Changes to an antibody Fv against a Micromonospora BON domain-containing protein

Target, the BON domain-containing protein from Micromonospora: MTYPWFFPHEFPSLFETRPTSEDARLACRLLDRMQRDPLLRHERICIEVQNRVVILDGVVSSAEVSAAAHDRAWSTPGVHDVNNRLRASAD

Starting Fv, with the heavy chain (HC) and light chain (LC) each numbered sequentially: VH: QVQLKESGPGLVAPSQSLSITCTVSGFSLSLYFVHWVRQPPGKGLEWLGVILTGGITHYNSALMSRVSISKDNSKSQVFLKMKSLQTDDTAMYYCARLAHGTTSSSYKMAYWGQGTSVTVSS VL: QAVVTQESALTTSPGETVTLTCRSSTGDTAVPPYANWVQEKPDHLFTGLIGGRLNRLPGVPARFSGSLIGDKAALTITGAQTEDEAIYFCALRQDARYVFGGGTKLTVL

A model of the two together, with the target as the first chain:
């Protein structure tokens, strides 16, 4: 079970508890990209990276947001695969 | 059934622009990536670019100033545009669903269109 | 930019085992995600064979297998058949991007 990712207060904790592994670096790159994306930076998305597989989980405001998060994960250097478990709120 | 079909102009004059339409069926463009690949006569495959589910694009760095990919999910169409064509752009052009999408399953399906021939000649 | 190198041509006989190899200038063909393998038959018929985790794709005959040999990706055909005469491309995937090798023409005589 994973908690949704929120705003900058969650970034320092992730980075401080994940020393120099490749997965931690990939997670950092993805989090930075998502925070800079106007569609994503206010969404509650949980990110987990295992063996360069990005797992996205949570409830997002729309299918467009889910697709944007999926695209950002795949655009992150070093990603091997993406498991998108995001669910969109009903329109 | 998953299918992709390219439709292009056939013959293009040098310095002109190319537009090719890929029409897909059996899957949703909101869930899968579509790649463009070309094969010059007697040569190997050259990856041109990809459009992701939410519309992010990536291009072959050697061609990125001349290549543009877009799509219309509601029409199940992906568009390739290239400008400033030269004779060495003569090739078969393919759209393909190359093992990407929203799933992370242990196995990926690869589906290719039949290709469309583009000749760049005076 | 990575350059992906394959043998230009190989010849084998029906029933023989043949191995095609693929190497990138950056060494990426020997690390996950491993190289994909695609077959081209006449009239531009492209078929995926091996996915990026060395897995055989659905409907691909068991005689095809993907593996690693040192710093190279390898496609092995165990018991080649005349219908396996084709061009075989190695495809290196890096995130959402691909780089293709030049292709190996396999002749089965």
């Amino acid at each position: 079970m994973t908690y949704p990712w929120f705003f900058p207060h969650e970034f320092p904790s992730l980075f401080e508890t994940r020393p120099t592994s490749e997965d931690a670096r990939l997670a950092c790159r993805l989090l930075d990209r998502m925070q800079r994306d106007p569609l994503l930076r206010h969404e509650r998305i949980c990110i987990e990276v295992q063996n360069r597989v990005v797992i996205l989980d949570g409830v997002v405001s729309s299918a467009e947001v889910s697709a944007a998060a999926h695209d950002r994960a795949w655009s992150t250097p070093g990603v091997h695969d993406v498991n998108n478990r995001l669910r969109a709120s009903a329109d | 059934q998953v299918q992709l079909k390219e439709s292009g102009p056939g013959l293009v004059a040098p310095s002109q622009s190319l537009s090719i339409t890929c029409t897909v069926s059996g899957f949703s463009l909101s869930l899968y990536f579509v790649h463009w690949v070309r094969q010059p006569p007697g040569k190997g495959l050259e990856w041109l670019g990809v459009i992701l589910t939410g519309g992010i694009t990536h291009y072959n760095s050697a061609l990125m100033s001349r290549v543009s990919i877009s799509k219309d999910n509601s029409k199940s169409q992906v568009f390739l545009k290239m400008k400033s064509l030269q004779t060495d752009d003569t090739a078969m052009y393919y759209c393909a669903r190359l093992a990407h999408g929203t799933t992370s399953s242990s196995y990926k399906m690869a589906y290719w269109g039949q290709g469309t021939s583009v000749t760049v000649s005076s | 930019q990575a350059v992906v190198t394959q043998e230009s041509a190989l010849t084998t006989s029906p029933g023989e085992t043949v191995t095609l190899t693929c190497r990138s200038s950056t060494g990426d063909t020997a690390v996950p995600p491993y190289a994909n393998w695609v077959q081209e038959k006449p009239d531009h018929l492209f078929t995926g064979l091996i996915g990026g985790r060395l897995n055989r794709l659905p409907g691909v005959p068991a005689r095809f297998s993907g593996s690693l040999i040192g710093d190279k990706a390898a496609l092995t055909i165990t018991g080649a058949q005349t219908e396996d005469e084709a061009i075989y491309f190695c495809a290196l995937r890096q995130d959402a991007r691909y780089v293709f090798g030049g292709g190996t023409k396999l002749t089965v005589l």

All structures and binding outcomes here are computed predictions, and none comes from an experiment.

1. HC p.His100Gln, in CDR-H3, ranks higher than the starting sequence. Histidine lies against Trp74 on a target helix, and glutamine keeps that contact, while the Fv repositions and HC Thr102 loses its contact with target His70. A flexible amide may fit beside the indole more easily than a rigid ring does, although the contacts alone do not explain the gain. This variant becomes the parent sequence.

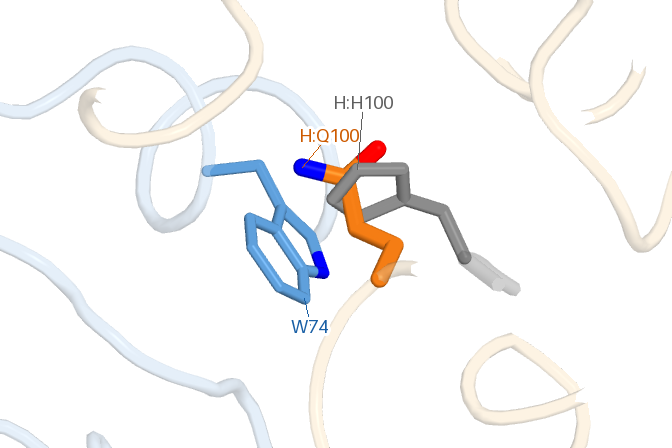
HC p.His100Gln beside target Trp74, with the old side chain in gray, the new one in orange and target residues in blue. Throughout, dashed lines are the polar contacts of just the one model drawn; the description keeps to bonds found in a majority of the models.

2. LC p.Arg93Leu, in CDR-L3, is predicted to destabilize the complex severely. In the parent sequence, arginine donates a hydrogen bond to the backbone of His80 in a target loop. Leucine is shorter and its side chain has no donor, so it cannot make that bond. The variant cannot be placed on the target with confidence, leaving its contacts unknown, but the result suggests that arginine helps anchor the light chain. Arg93 stays.

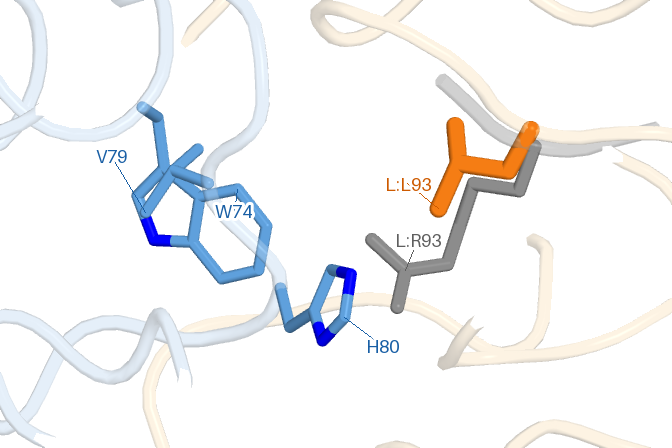
LC p.Arg93Leu near target Trp74, Val79 and His80, with the variant superimposed on the parent pose.

3. HC p.Thr53Leu, in CDR-H2, is predicted to improve binding. Threonine hydrogen-bonds to target Asp71 through both its backbone and its hydroxyl. Leucine keeps the backbone bond and trades the hydroxyl for a larger nonpolar surface, which settles against target Ala67, His70 and Asp71. Elsewhere, HC Thr103 gains contact with target Asn83, and LC Tyr34 with target His80 and Asp81. Covering this stretch of helix appears to be worth more than the lost hydrogen bond. The change joins HC Gln100 in the parent sequence.

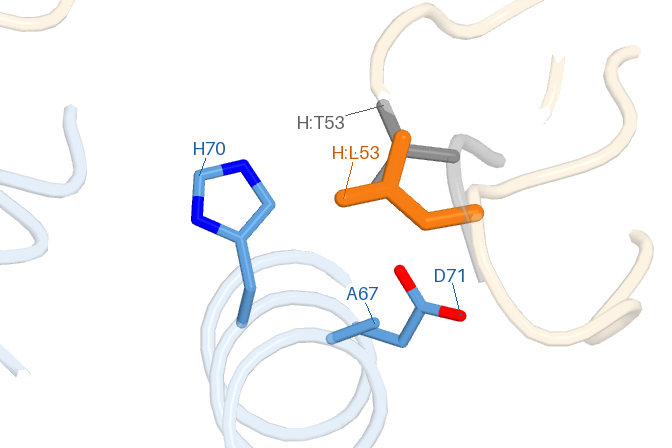
HC p.Thr53Leu with target Ala67, His70 and Asp71.

4. With HC p.Ser105Leu, in CDR-H3, the variant ranks lower than the parent sequence. Neither serine nor leucine makes a lasting contact with the target, and HC Ile56, in a different loop, loses its contact with target Asp71. The added hydrophobic bulk finds no partner and may disturb the binding loops indirectly. Ser105 is kept.

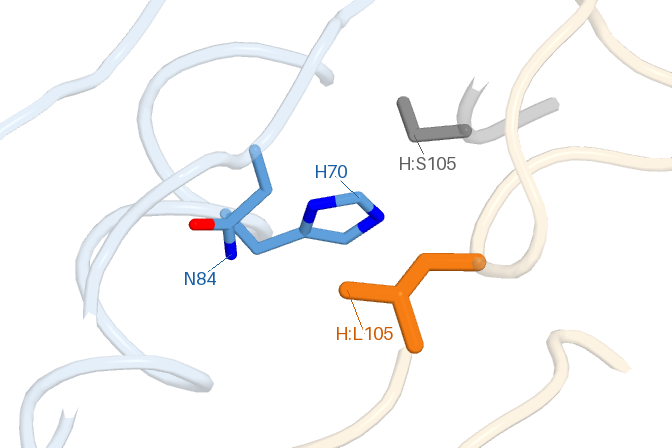
HC p.Ser105Leu near target His70 and Asn84, with the parent Fv superimposed on the variant pose.

5. HC p.Ser106Tyr, at the next position in CDR-H3, is predicted to impair binding. The serine has no persistent contact with the target, and the much larger tyrosine gains none. The contacts therefore offer no explanation, though an aromatic ring could alter the shape this loop prefers. The parent sequence is unchanged.

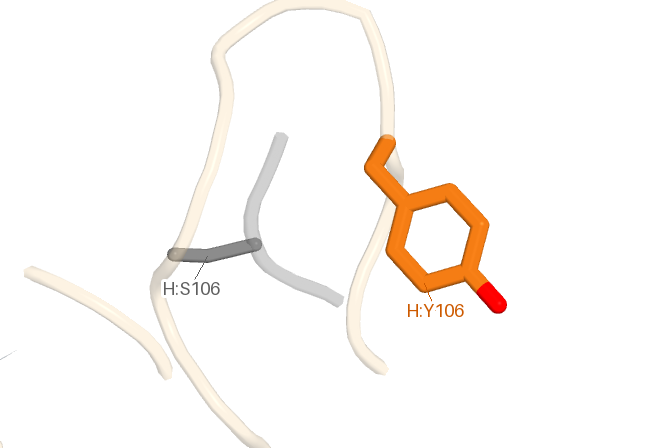
HC p.Ser106Tyr, with the parent Fv superimposed on the variant pose and no target residue close enough to draw.

6. HC p.Leu52Val, in CDR-H2, ranks far lower. Both side chains touch target Asp71, but with valine the Fv sits differently on the target. Valine is one carbon shorter and branches next to the backbone, so it may fill the space less well or strain the loop that surrounds the aspartate. Hydrophobic character alone is apparently not enough here, and Leu52 remains.

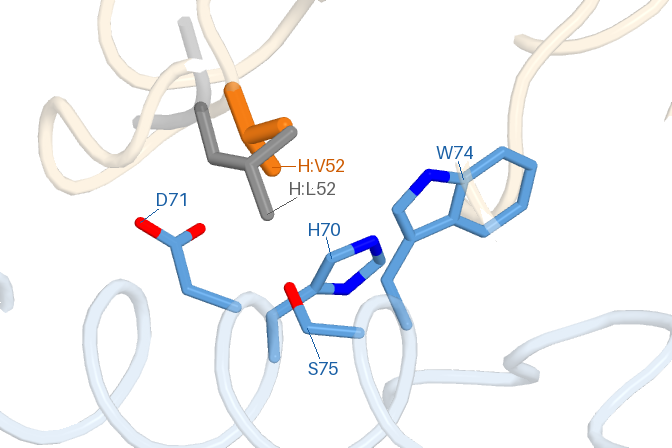
HC p.Leu52Val with target His70, Asp71, Trp74 and Ser75.

7. HC p.Leu53Ser, in CDR-H2, is predicted to destabilize the complex. Serine preserves the backbone hydrogen bond to target Asp71 but gives up leucine's close fit against target Ala67, His70 and Asp71. HC Thr103 also loses contact with target Asn83. Both serine and threonine rank below leucine at this position, which supports the inference that nonpolar coverage suits it better than a small hydroxyl side chain. Leu53 is retained.

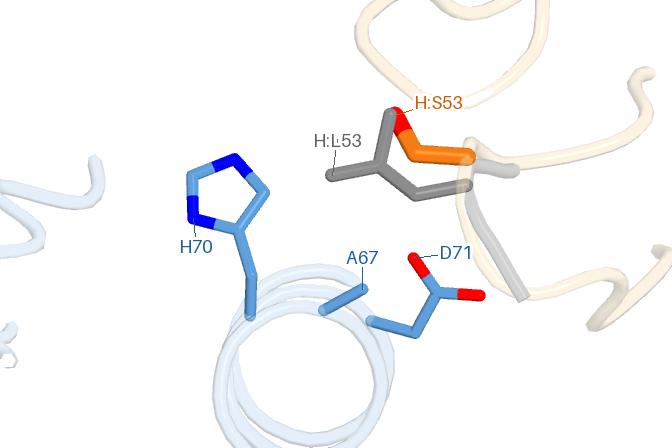
HC p.Leu53Ser with target Ala67, His70 and Asp71.

8. For HC p.Gly54Asn, also in CDR-H2, the prediction is that binding is strongly impaired. The backbone hydrogen bond to target Asp71 survives, but the Fv moves. HC Thr102 loses its backbone hydrogen bond to target Asp81, LC Tyr34 loses contact with the same residue, and HC Thr103 picks up a contact with target Asn84. Glycine probably lets this turn approach the helix closely, whereas a side chain forces an adjustment that reaches the target strand. The parent sequence keeps Gly54.

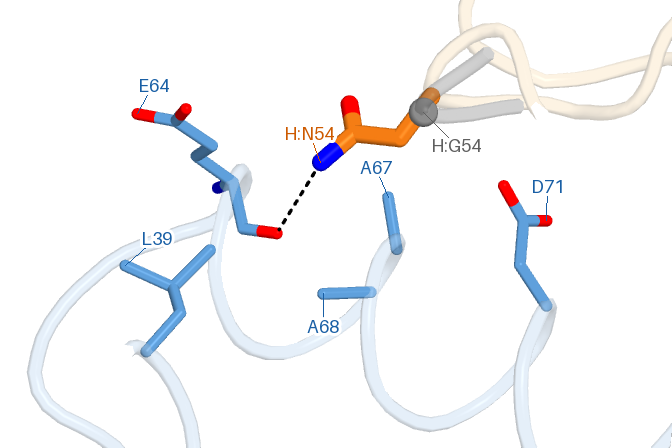
HC p.Gly54Asn with target Leu39, Glu64, Ala67, Ala68 and Asp71.

9. HC p.His58Asn, at the end of CDR-H2, ranks lower. Histidine both hydrogen-bonds to and rests against Ser75 on the target helix, while asparagine only grazes it. An amide can stand in for some of the hydrogen bonding of an imidazole, but here it seems too short to reach the serine well. His58 stays in place.

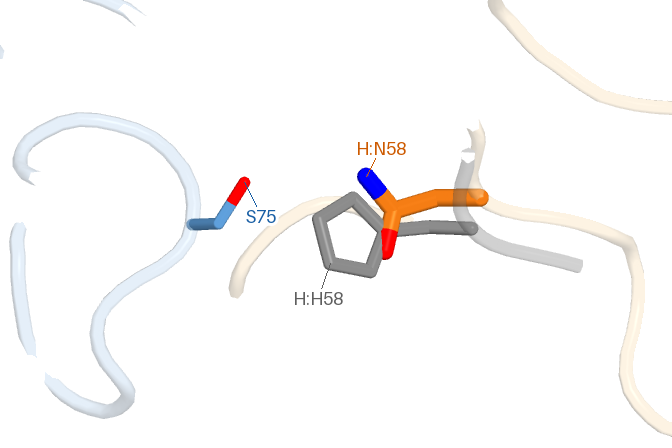
HC p.His58Asn beside target Ser75.

10. HC p.Gly55Leu, in the CDR-H2 turn, ranks about level with the parent sequence. Glycine and leucine each make only marginal contact with target Asp71, although the binding orientation changes. Unlike HC position 54, this site seems to have room for a side chain, but the leucine finds nothing useful to cover. The change is not carried forward.

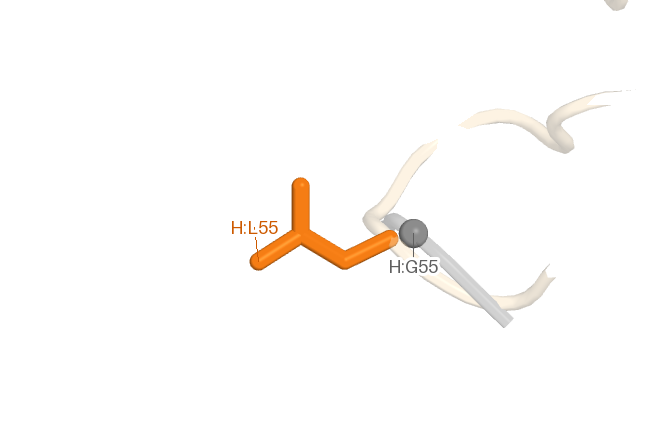
HC p.Gly55Leu, with no target residue near enough to be shown.

11. LC p.Asp95Met, in CDR-L3, leaves predicted binding essentially unchanged. Aspartate shares a backbone-to-backbone hydrogen bond with target Val79, whereas methionine lies against target Thr76, Pro77 and Val79. Meanwhile, LC Tyr34 loses its contacts with target His80 and Asp81. The new nonpolar contact along the target loop may roughly offset what is lost. The parent sequence retains Asp95.

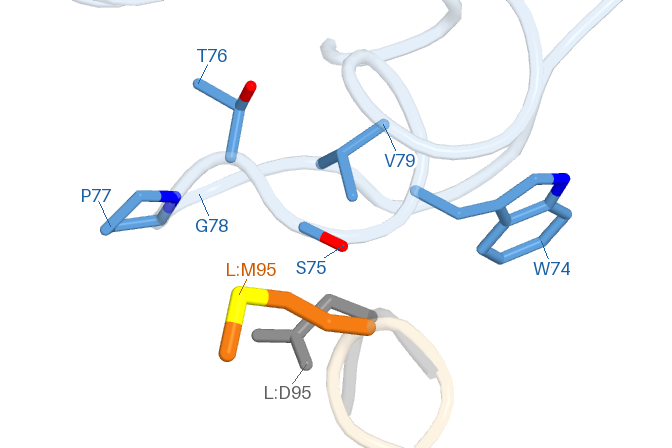
LC p.Asp95Met with target Trp74, Ser75, Thr76, Pro77, Gly78 and Val79.

12. HC p.Ile56Ser, in CDR-H2, is predicted to stabilize the complex. Isoleucine leans on target Asp71 and Arg72, placing a hydrocarbon side chain against charged residues. Serine gives up the Arg72 contact but stays against Asp71 and hydrogen-bonds to it through both backbone and hydroxyl. A small donor suits a carboxylate, and it probably also lets the loop close more snugly around it. Ser56 enters the parent sequence alongside HC Leu53 and Gln100.

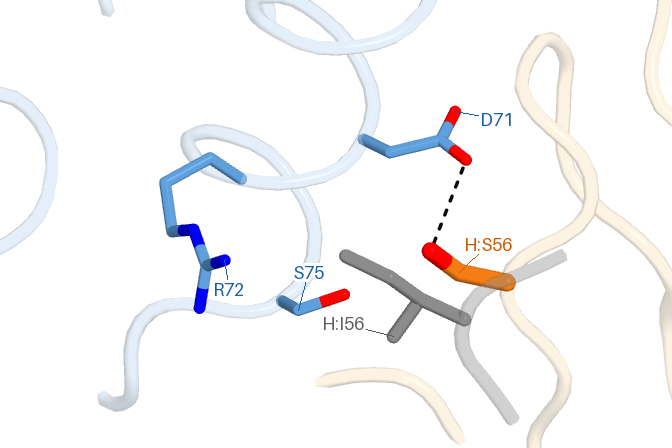
HC p.Ile56Ser with target Asp71, Arg72 and Ser75.

13. HC p.Phe33His, in CDR-H1, ranks much the same as the parent sequence. Phenylalanine sits against target His70 and Trp74. Histidine keeps the Trp74 contact and forms a hydrogen bond to His70 instead, while LC Tyr34 loses contact with target Asp81. Either flat ring appears able to serve here, with no net benefit from the polar one. Phe33 is kept.

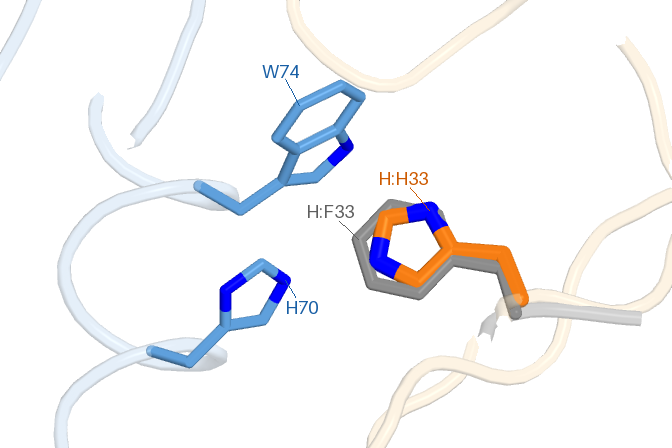
HC p.Phe33His with target His70 and Trp74.

14. LC p.Pro32Phe, in CDR-L1, is predicted to impair binding. Neither residue holds a consistent contact with the target, so the effect is likely indirect. LC Val31 loses contact with target His80, LC Tyr34 with target Asp81, and HC Leu52 with target Trp74, although LC Asp95 gains a backbone-to-backbone hydrogen bond with target Val79. Proline restricts the backbone and may hold its neighbors in position against the target. The change is dropped.

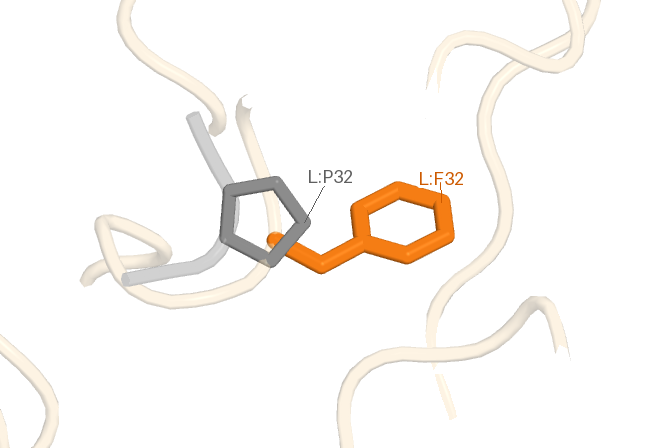
LC p.Pro32Phe, with no target residue within drawing distance.

15. HC p.His58Tyr, in CDR-H2, ranks far below the parent sequence. Like histidine, tyrosine touches target Ser75 and hydrogen-bonds to it, so the contacts do not account for the drop. Since the smaller asparagine also ranks lower, this position may need a side chain close to histidine in size and geometry. His58 is retained.

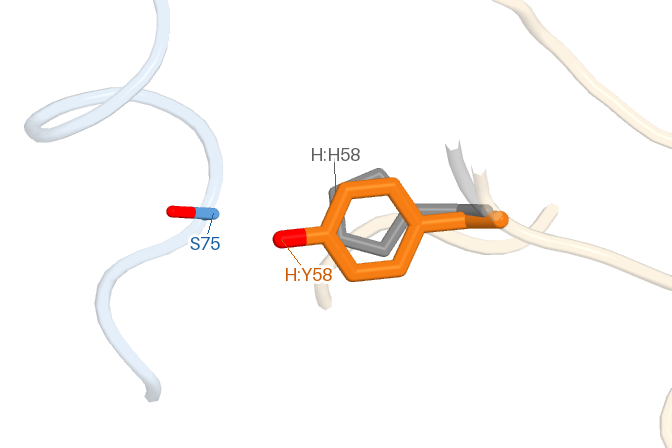
HC p.His58Tyr beside target Ser75.

The best design overall is variant 12, which carries HC p.Thr53Leu, HC p.Ile56Ser and HC p.His100Gln with the original light chain. It ranks far higher than the starting sequence, and its interface is predicted with confidence.

Final sequence: VH: QVQLKESGPGLVAPSQSLSITCTVSGFSLSLYFVHWVRQPPGKGLEWLGVILLGGSTHYNSALMSRVSISKDNSKSQVFLKMKSLQTDDTAMYYCARLAQGTTSSSYKMAYWGQGTSVTVSS VL: QAVVTQESALTTSPGETVTLTCRSSTGDTAVPPYANWVQEKPDHLFTGLIGGRLNRLPGVPARFSGSLIGDKAALTITGAQTEDEAIYFCALRQDARYVFGGGTKLTVL

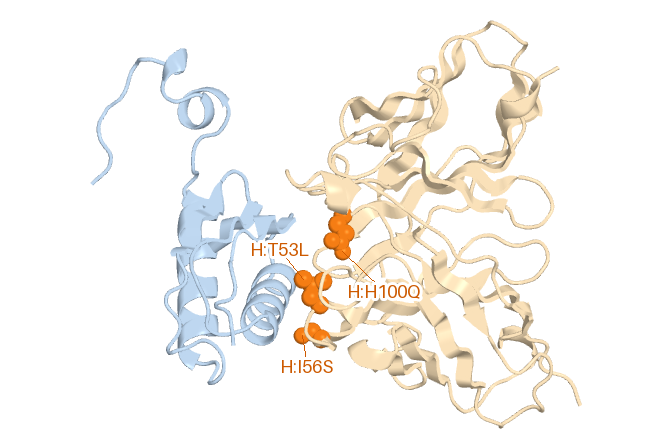
The whole final complex, with the target in pale blue, the Fv in pale orange and the side chains that differ from the start as orange spheres.

On this target, the predictions favor a binder that wraps helical Asp71 in hydrogen-bond donors. The backbone of HC residues 53 to 56 supplies these, helped by a small hydroxyl side chain at HC 56. HC 54 does better as glycine, while HC 55 tolerates leucine without benefit. Nonpolar coverage is favored alongside, with leucine at HC 53 against target Ala67 and His70, and leucine at HC 52 against target Asp71 and Trp74. Target Trp74 is also flanked by a flat ring at HC 33 and glutamine at HC 100, and target Ser75 is best matched by histidine at HC 58.

Along the adjoining target loop and strand, the predictions favor the long donor side chain of LC Arg93, which touches Trp74 and hydrogen-bonds to the backbone of Val79 and His80. LC Val31 and Tyr34 cover target His80, the HC Thr102 backbone bonds to target Asp81, and LC 95 accepts either aspartate or methionine near target Pro77. The changes to avoid, by these predictions, are shortening either CDR-H2 leucine, putting asparagine at HC 54, making HC 58 smaller or larger, swapping LC Arg93 for a nonpolar residue, and adding bulk at HC 105, HC 106 or LC 32, where it finds no lasting contact with the target.